Student: The target is protein FAM136A from Delphacidae, possibly just one domain of it: MDKATHELEEAIKKVEEDLDRKYLRRLHGEMYSCAARCCGRTGDSIQQVRDCVDGCRKPVDAAWDDVENEITVFQLNLSTCLMDCGQTIRKVHSANSPNGPTAENMANYDKEMMDCAGKCLQRMLKAVPDMQRRMSKTLEKVTISKK

The starting nanobody, numbered sequentially along its chain, is: DVQLVESGGGLVQAGGSLRVSCAASGRTSGIRAMGWFRQAPGKEREFVAAILKKSGSTYYADSVKGRFTISRDSAKNTVYLQMNSLKPEDTAVYYCAALVPRDAGRSLFGLAVLYWGQGTQVTVSS

Here is the predicted structure of the unmutated complex.
């Protein structure tokens, strides 16, 4: 349980670090340079400068929204898997302990809950490489307009 | 913290429709997704539907696809569940849930937890 949680947290942290190192720092730098050029347009109206800056930001923001969706779905899937563990094990535990909990029954319940949660974490851990590839593909395609 | 308040539950005949709502308040900026779970008498709580805060993408349990629609208001602090073609099997307490990163959103990649409302009763008579 703790080991599987640690492995998942480390895998997710590595994804974050990889995306930052390979894509996000460069994209943010390009976005800010683009916006700085917009702000140098001394002949443009306030709205024209805002539209220019928004154009610099939109492609990066859109790609990042897709990355955020991937993470959110991942987190929702994990939370649902863990909830499903609780339902299944509580149903079996109640059937096997009709007169309420004992110390032995609670120890078995805890062990089965931990085993099921561990399976959820391992399943999610296996999904990390594909999620990372999709995120990388999304960020890799980003083009910041120079117009 | 996040507070979730459900409303709109009630009694409806089979085949009918009902709409439930959930208003989020408090520190809502950390919410990544909102959704609905339900708990029928004698059963465990089960996933029904979710909507992602930023993209608006929706997800449904197989048992409700095509009958239920989750949506949100323009402020994204209220979500709705439109339930059509209701069956007696849909009878449950419907709970609003919000998915919030544990680190208050400091890391997008941090693990998240579900916050729960108090629930609203939906009863579908045969």
């Amino acid at each position: 349980m703790d080991k599987a949680t640690h492995e998942l947290e480390e895998a997710i942290k590595k994804v974050e670090e990889d995306l930052d190192r390979k894509y996000l720092r460069r994209l943010h730098g390009e976005m800010y340079s683009c916006a700085a050029r917009c702000c140098g347009r001394t002949g443009d109206s306030i709205q024209q400068v805002r539209d220019c800056v928004d154009g610099c930001r939109k492609p990066v923001d859109a790609a990042w929204d897709d990355v955020e969706n991937e993470i959110t779905v991942f987190q929702l899937n994990l939370s649902t898997c863990l909830m499903d563990c609780g339902q299944t094990i509580r149903k079996v535990h109640s059937a096997n302990s009709p007169n309420g909990p004992t110390a032995e029954n609670m120890a078995n319940y805890d062990k089965e809950m931990m085993d099921c949660a561990g399976k959820c974490l391992q399943r999610m851990l296996k999904a990390v490489p594909d999620m990372q590839r999709r995120m990388s593909k999304t960020l890799e395609k980003v083009t910041i307009s120079k117009k | 913290d996040v507070q979730l308040v459900e409303s709109g539950g009630g009694l409806v005949q089979a085949g009918g429709s009902l709409r439930v709502s959930c208003a989020a308040s408090g520190r809502t900026s950390g919410i990544r997704a909102m959704g609905w779970f339900r708990q029928a008498p004698g059963k465990e709580r089960e996933f029904v539907a979710a909507i992602l805060k930023k993209s608006g993408s929706t997800y449904y349990a197989d048992s409700v696809k095509g009958r239920f629609t989750i949506s949100r208001d323009s402020a994204k602090n209220t979500v709705y569940l439109q339930m059509n073609s209701l069956k007696p099997e849909d009878t449950a307490v419907y709970y609003c849930a919000a998915l919030v990163p544990r680190d208050a959103g400091r890391s997008l990649f941090g693990l998240a937890v579900l916050y729960w409302g108090q629930g609203t009763q939906v009863t579908v008579s045969s």

Where does it sit?

Tutor: Against helices that mix hydrophobic residues, such as the target's I12, W64 and L76, with polar ones, such as E9, E16, E68 and Q75. All structures and outcomes here are computed, not measured. The best design so far is our baseline.

Student: The binder's L99, in CDR3, rests against the target's Q75 and L76. With L to Y at position 99, would the design be expected to beat the baseline?

Tutor: Probably not; it falls short, with no reliable placement on the target. The aromatic ring may be too bulky there.

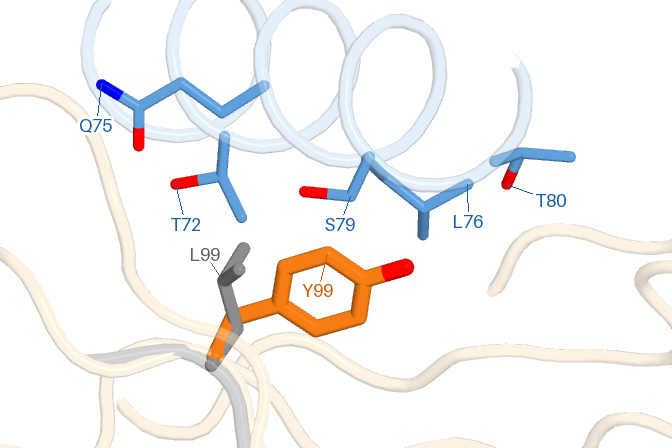
L to Y at position 99 near the target's Q75 and L76, with the old side chain gray, the new one orange and target residues blue. These views use one predicted model apiece and draw its polar contacts as dashes; the description keeps to bonds found in a majority of the models.

Student: CDR3's L111 touches the target's E9. Does L to A at position 111 improve predicted binding?

Tutor: No, it makes it worse, and the pose becomes uncertain. Alanine may be too short to cover that helix surface.

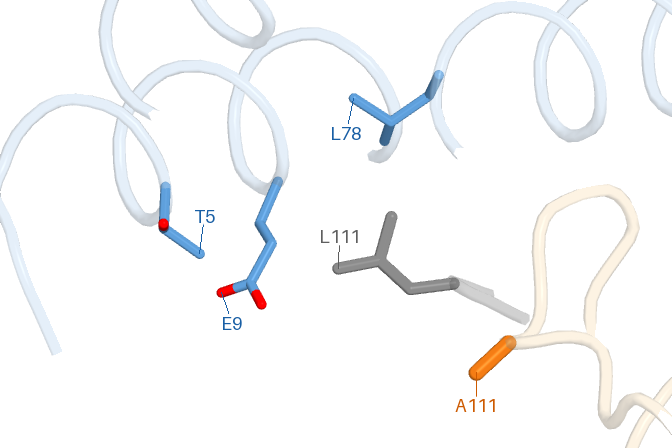
L to A at position 111, by the target's T5, E9 and L78.

Student: In CDR3, G110's backbone hydrogen-bonds to the target's Q75, which A112 also touches. Do G to T at position 110 and A to M at position 112 make a better or worse predicted binder?

Tutor: A better one, and the new baseline. T110 keeps the backbone bond and adds a hydrogen bond to the target's E9; M112 lies against Q75 and bonds to it through its backbone. Either mutation could be responsible.

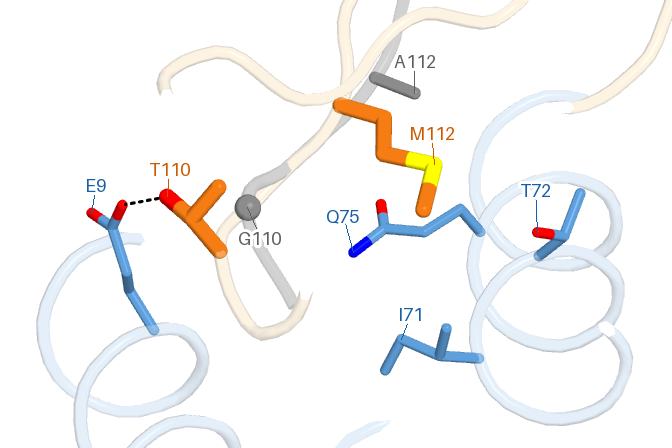
G to T at position 110 and A to M at position 112, near the target's E9 and Q75.

Student: CDR1's R32 grazes the target's T72, and CDR3's L108 contacts its E68. Would R to Y at position 32 with L to S at position 108 be expected to win?

Tutor: Probably not; they'd be even, so the baseline stays. Both new residues hydrogen-bond to E68, while the binder's L52 loses the target's N69 and its Y59 moves from V73 to T72. Gains and losses may cancel.

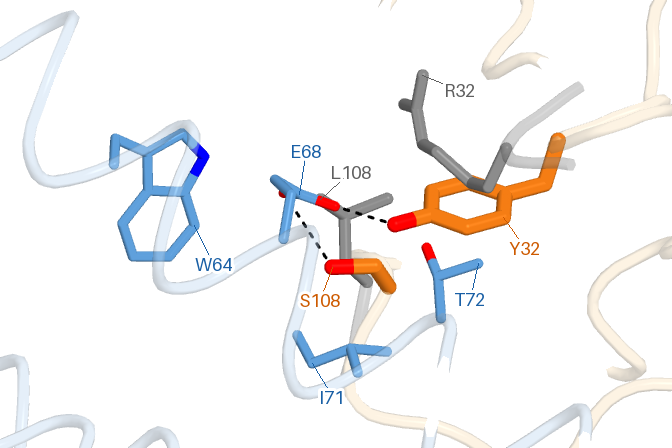
R to Y at position 32 and L to S at position 108, around the target's E68 and T72.

Student: CDR3's S107 hydrogen-bonds to the target's E16. Does S to Q at position 107 improve modelled binding?

Tutor: No, it makes it far worse, leaving no dependable pose. Glutamine can also donate a hydrogen bond, but perhaps overshoots a partner that serine just reaches.

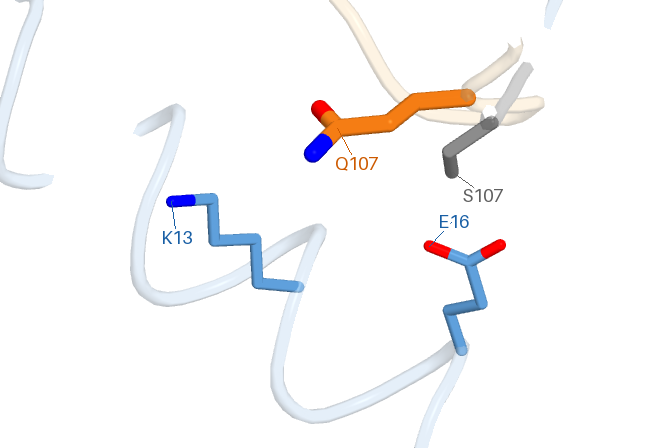
S to Q at position 107, beside the target's K13 and E16.

Student: Back to L99, against the target's Q75 and L76. Is L to T at position 99 better or worse in the predictions?

Tutor: Worse. Threonine keeps L76 but loses Q75, although the binder's F47 picks up the target's V73. It seems too short to span both neighbours.

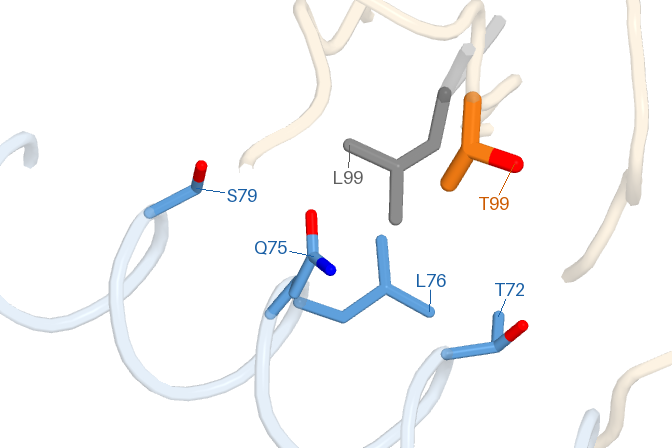
L to T at position 99, facing the target's Q75 and L76.

Student: At that same contact, would L to H at position 99 be expected to beat the baseline?

Tutor: Probably not; it falls far short and cannot be placed reliably. A rigid, polar ring likely fits poorly where flexible, hydrophobic leucine sits.

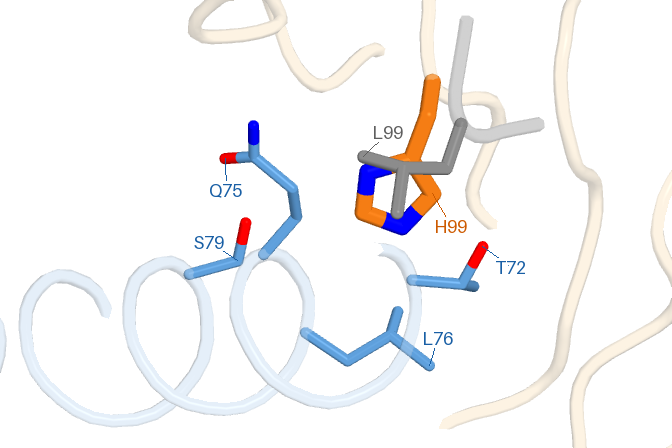
L to H at position 99, with the target's T72, Q75, L76 and S79.

Student: CDR2's Y59 leans on the target's V73. Does Y to E at position 59 improve predicted binding?

Tutor: No, it's roughly neutral, and we keep tyrosine. Glutamate touches the target's L76 instead, which suggests the ring is dispensable.

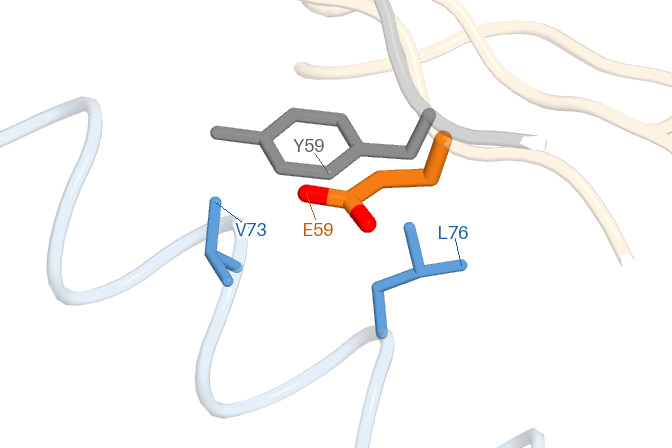
Y to E at position 59, near the target's V73 and L76.

Student: L99 still meets the target's Q75 and L76, while CDR3's R102 has no steady contact. How do the predictions rate L to Y at position 99 with R to T at position 102?

Tutor: As a far worse binder, with an uncertain pose. Tyrosine already hurt in the starting design, so it is the suspect, but the other mutation's share is unknown.

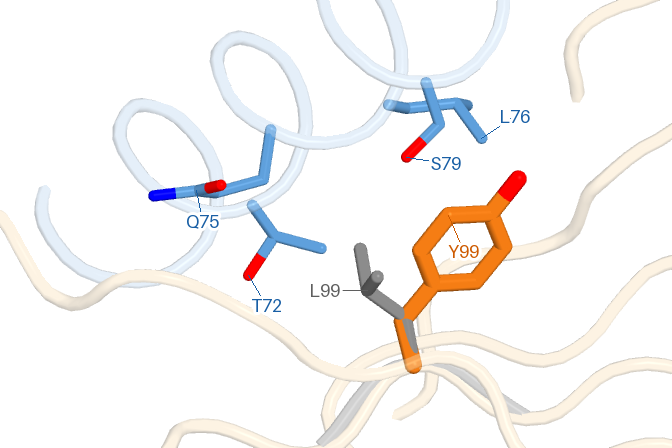
L to Y at position 99, laid onto the earlier design's pose beside the target's Q75 and L76.

Student: CDR1's A33 just brushes the target's T72. Would A to P at position 33 be expected to come out ahead?

Tutor: Probably not; it falls short. Proline makes fuller contact with T72, so the contacts don't explain the loss. It may strain the loop's backbone.

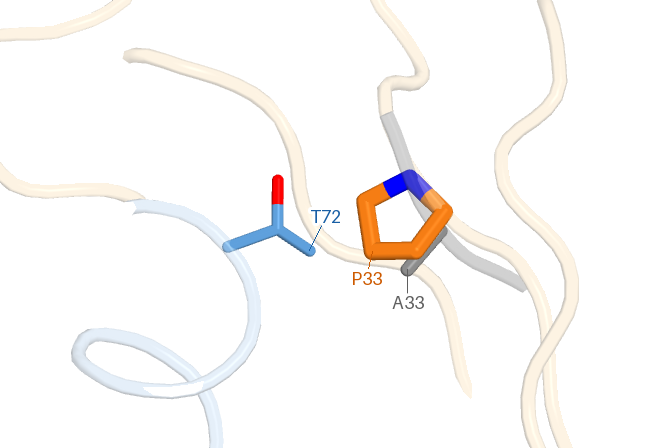
A to P at position 33, next to the target's T72.

Student: CDR3's F109 nestles among the target's I12, V15, E16, L19, W64, V67 and M135, and L111 touches its L8 and E9. Do F to I at position 109 and L to H at position 111 improve computed binding?

Tutor: No, they make it far worse, and no trustworthy pose emerges. Isoleucine may underfill that largely hydrophobic pocket, and histidine may be too polar to replace leucine, but their effects can't be separated.

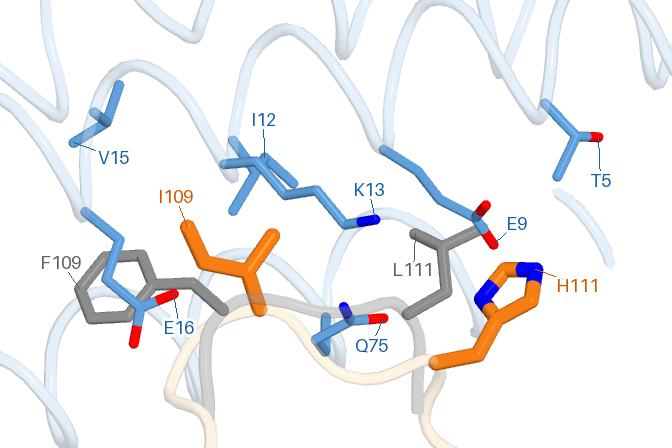
F to I at position 109 and L to H at position 111, near the target's E9, I12, V15 and E16.

Student: CDR2's L52 lies against the target's N69 and T72, and S107 bonds to its E16. Do L to Y at position 52 and S to G at position 107 make a better or worse predicted binder?

Tutor: A far worse one, again without a reliable placement. Glycine lacks the hydroxyl that suits E16, and tyrosine may crowd the helix; either could be to blame.

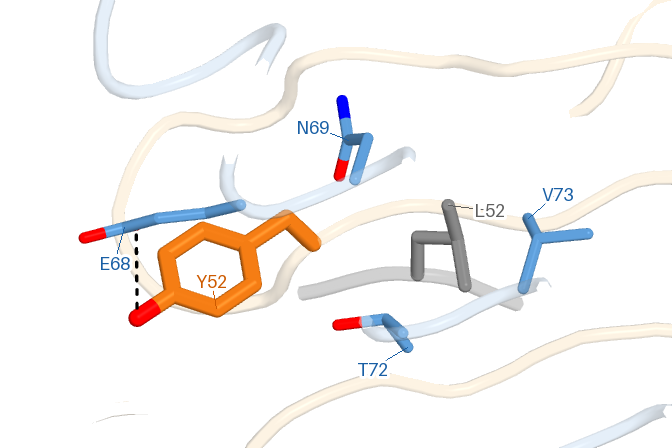
L to Y at position 52, by the target's N69 and T72.

Student: L108 contacts the target's E68. Would L to P at position 108 be expected to beat the baseline?

Tutor: Most likely, yes, so it carries forward. Proline keeps E68 and also reaches the target's I71. Its compact ring may fit snugly while steadying the loop next to F109.

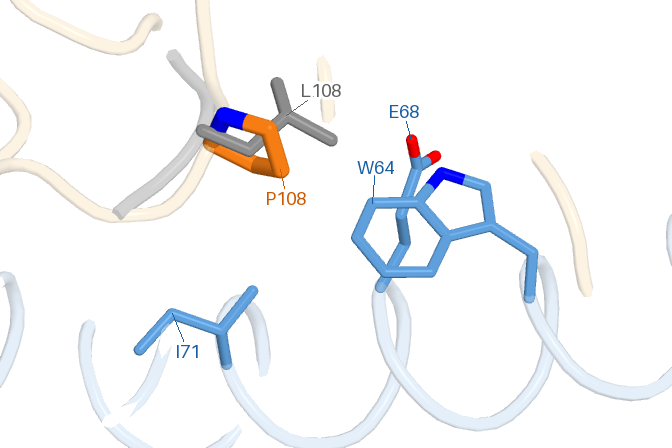
L to P at position 108, against the target's W64, E68 and I71.

Student: M112 touches the target's Q75 and bonds to it through its backbone. Does M to A at position 112, restoring the original residue, improve predicted binding?

Tutor: Yes, and this becomes the baseline. Alanine keeps the contact but loses the bond, while the binder's P108 gains a backbone bond to Q75 and F109 reaches the target's I71. A smaller side chain may let this loop settle closer. That hints, without proving it, that T110 drove the earlier paired gain.

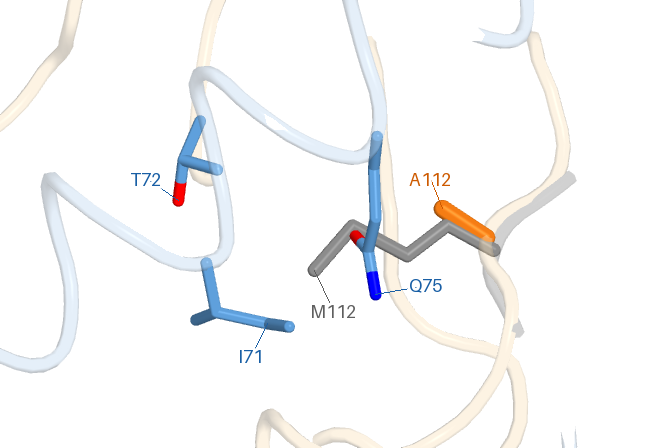
M to A at position 112, near the target's I71, T72 and Q75.

Student: CDR2's S55 only skims the target's N69. Is S to N at position 55 better or worse in the predictions?

Tutor: Far worse, despite a new hydrogen bond to N69. The binder's R32 loses the target's T72 and E68, salt bridge included. Its framework E44 bonds to the target's T88 but nears the like-charged D84. These distant changes may outweigh the local gain, though the cause is unclear.

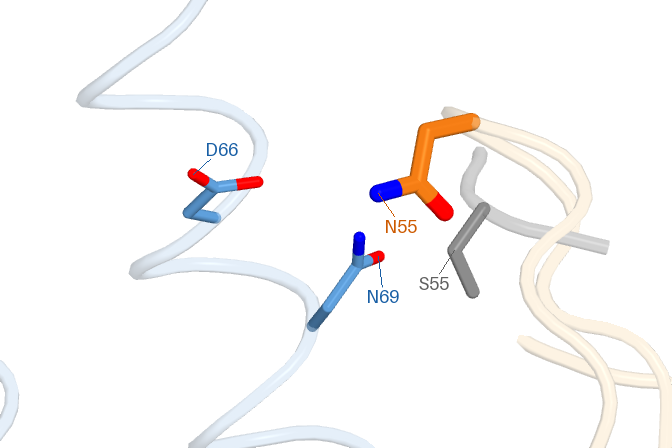
S to N at position 55, beside the target's D66 and N69.

Student: CDR3's L114 rests on the target's S79. Would L to G at position 114 be expected to beat the baseline?

Tutor: Most likely, yes, and we keep it. Glycine hardly meets S79, but the pose shifts: the binder's framework residues F37, R45 and F47 gain the target's L76, T80 and V73, respectively. Removing bulk may let the framework approach. R32 loses the same contacts as with N55, so that loss alone seems tolerable.

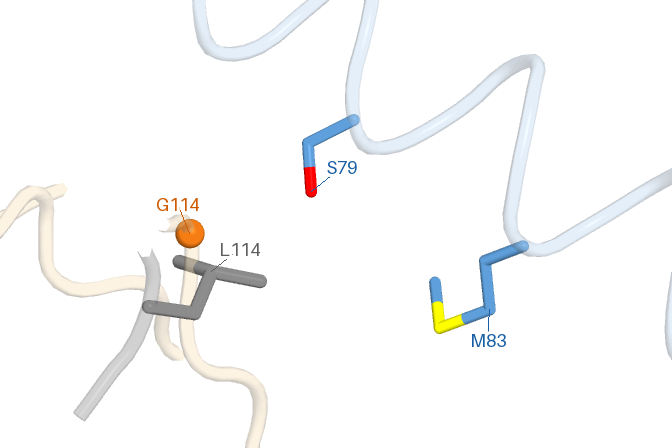
L to G at position 114, near the target's S79 and M83.

Student: Which design is best overall?

Tutor: That last one, which has a confidently modelled interface and is predicted to bind far better than the start. It carries L to P at position 108, G to T at position 110 and L to G at position 114: DVQLVESGGGLVQAGGSLRVSCAASGRTSGIRAMGWFRQAPGKEREFVAAILKKSGSTYYADSVKGRFTISRDSAKNTVYLQMNSLKPEDTAVYYCAALVPRDAGRSPFTLAVGYWGQGTQVTVSS

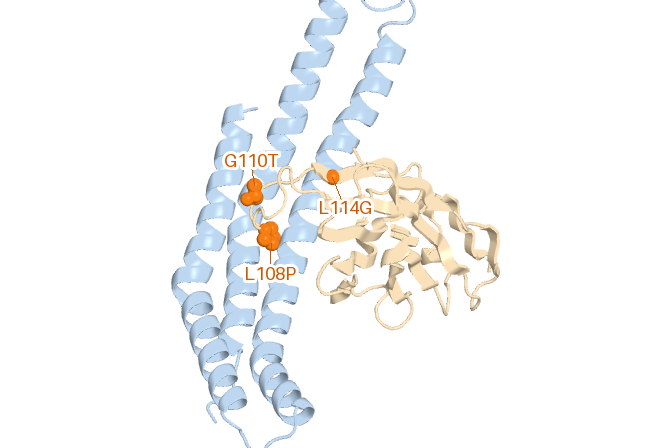
The final complex, with the target pale blue, the binder pale orange and side chains that differ from the start as orange spheres.

Student: So what does this target want from a binder?

Tutor: The predictions favor a closely fitting CDR3. Keep leucine at 99 against the target's T72, Q75 and L76, serine at 107 for E16, and leucine at 111 by E9 and I12. F109 fills the hydrophobic pocket around the target's V15, L19 and W64, though it is never mutated alone. The binder's P108, T110 and A112 all offer backbone bonds to Q75. Small residues at 112 and 114 are favored, with the framework covering the target's helix from V73 to M83, while position 59 seems tolerant.

Avoid rings or threonine at 99, glutamine at 107, alanine at 111, proline at 33 and asparagine at 55. An extra contact or hydrogen bond does not by itself promise better predicted binding.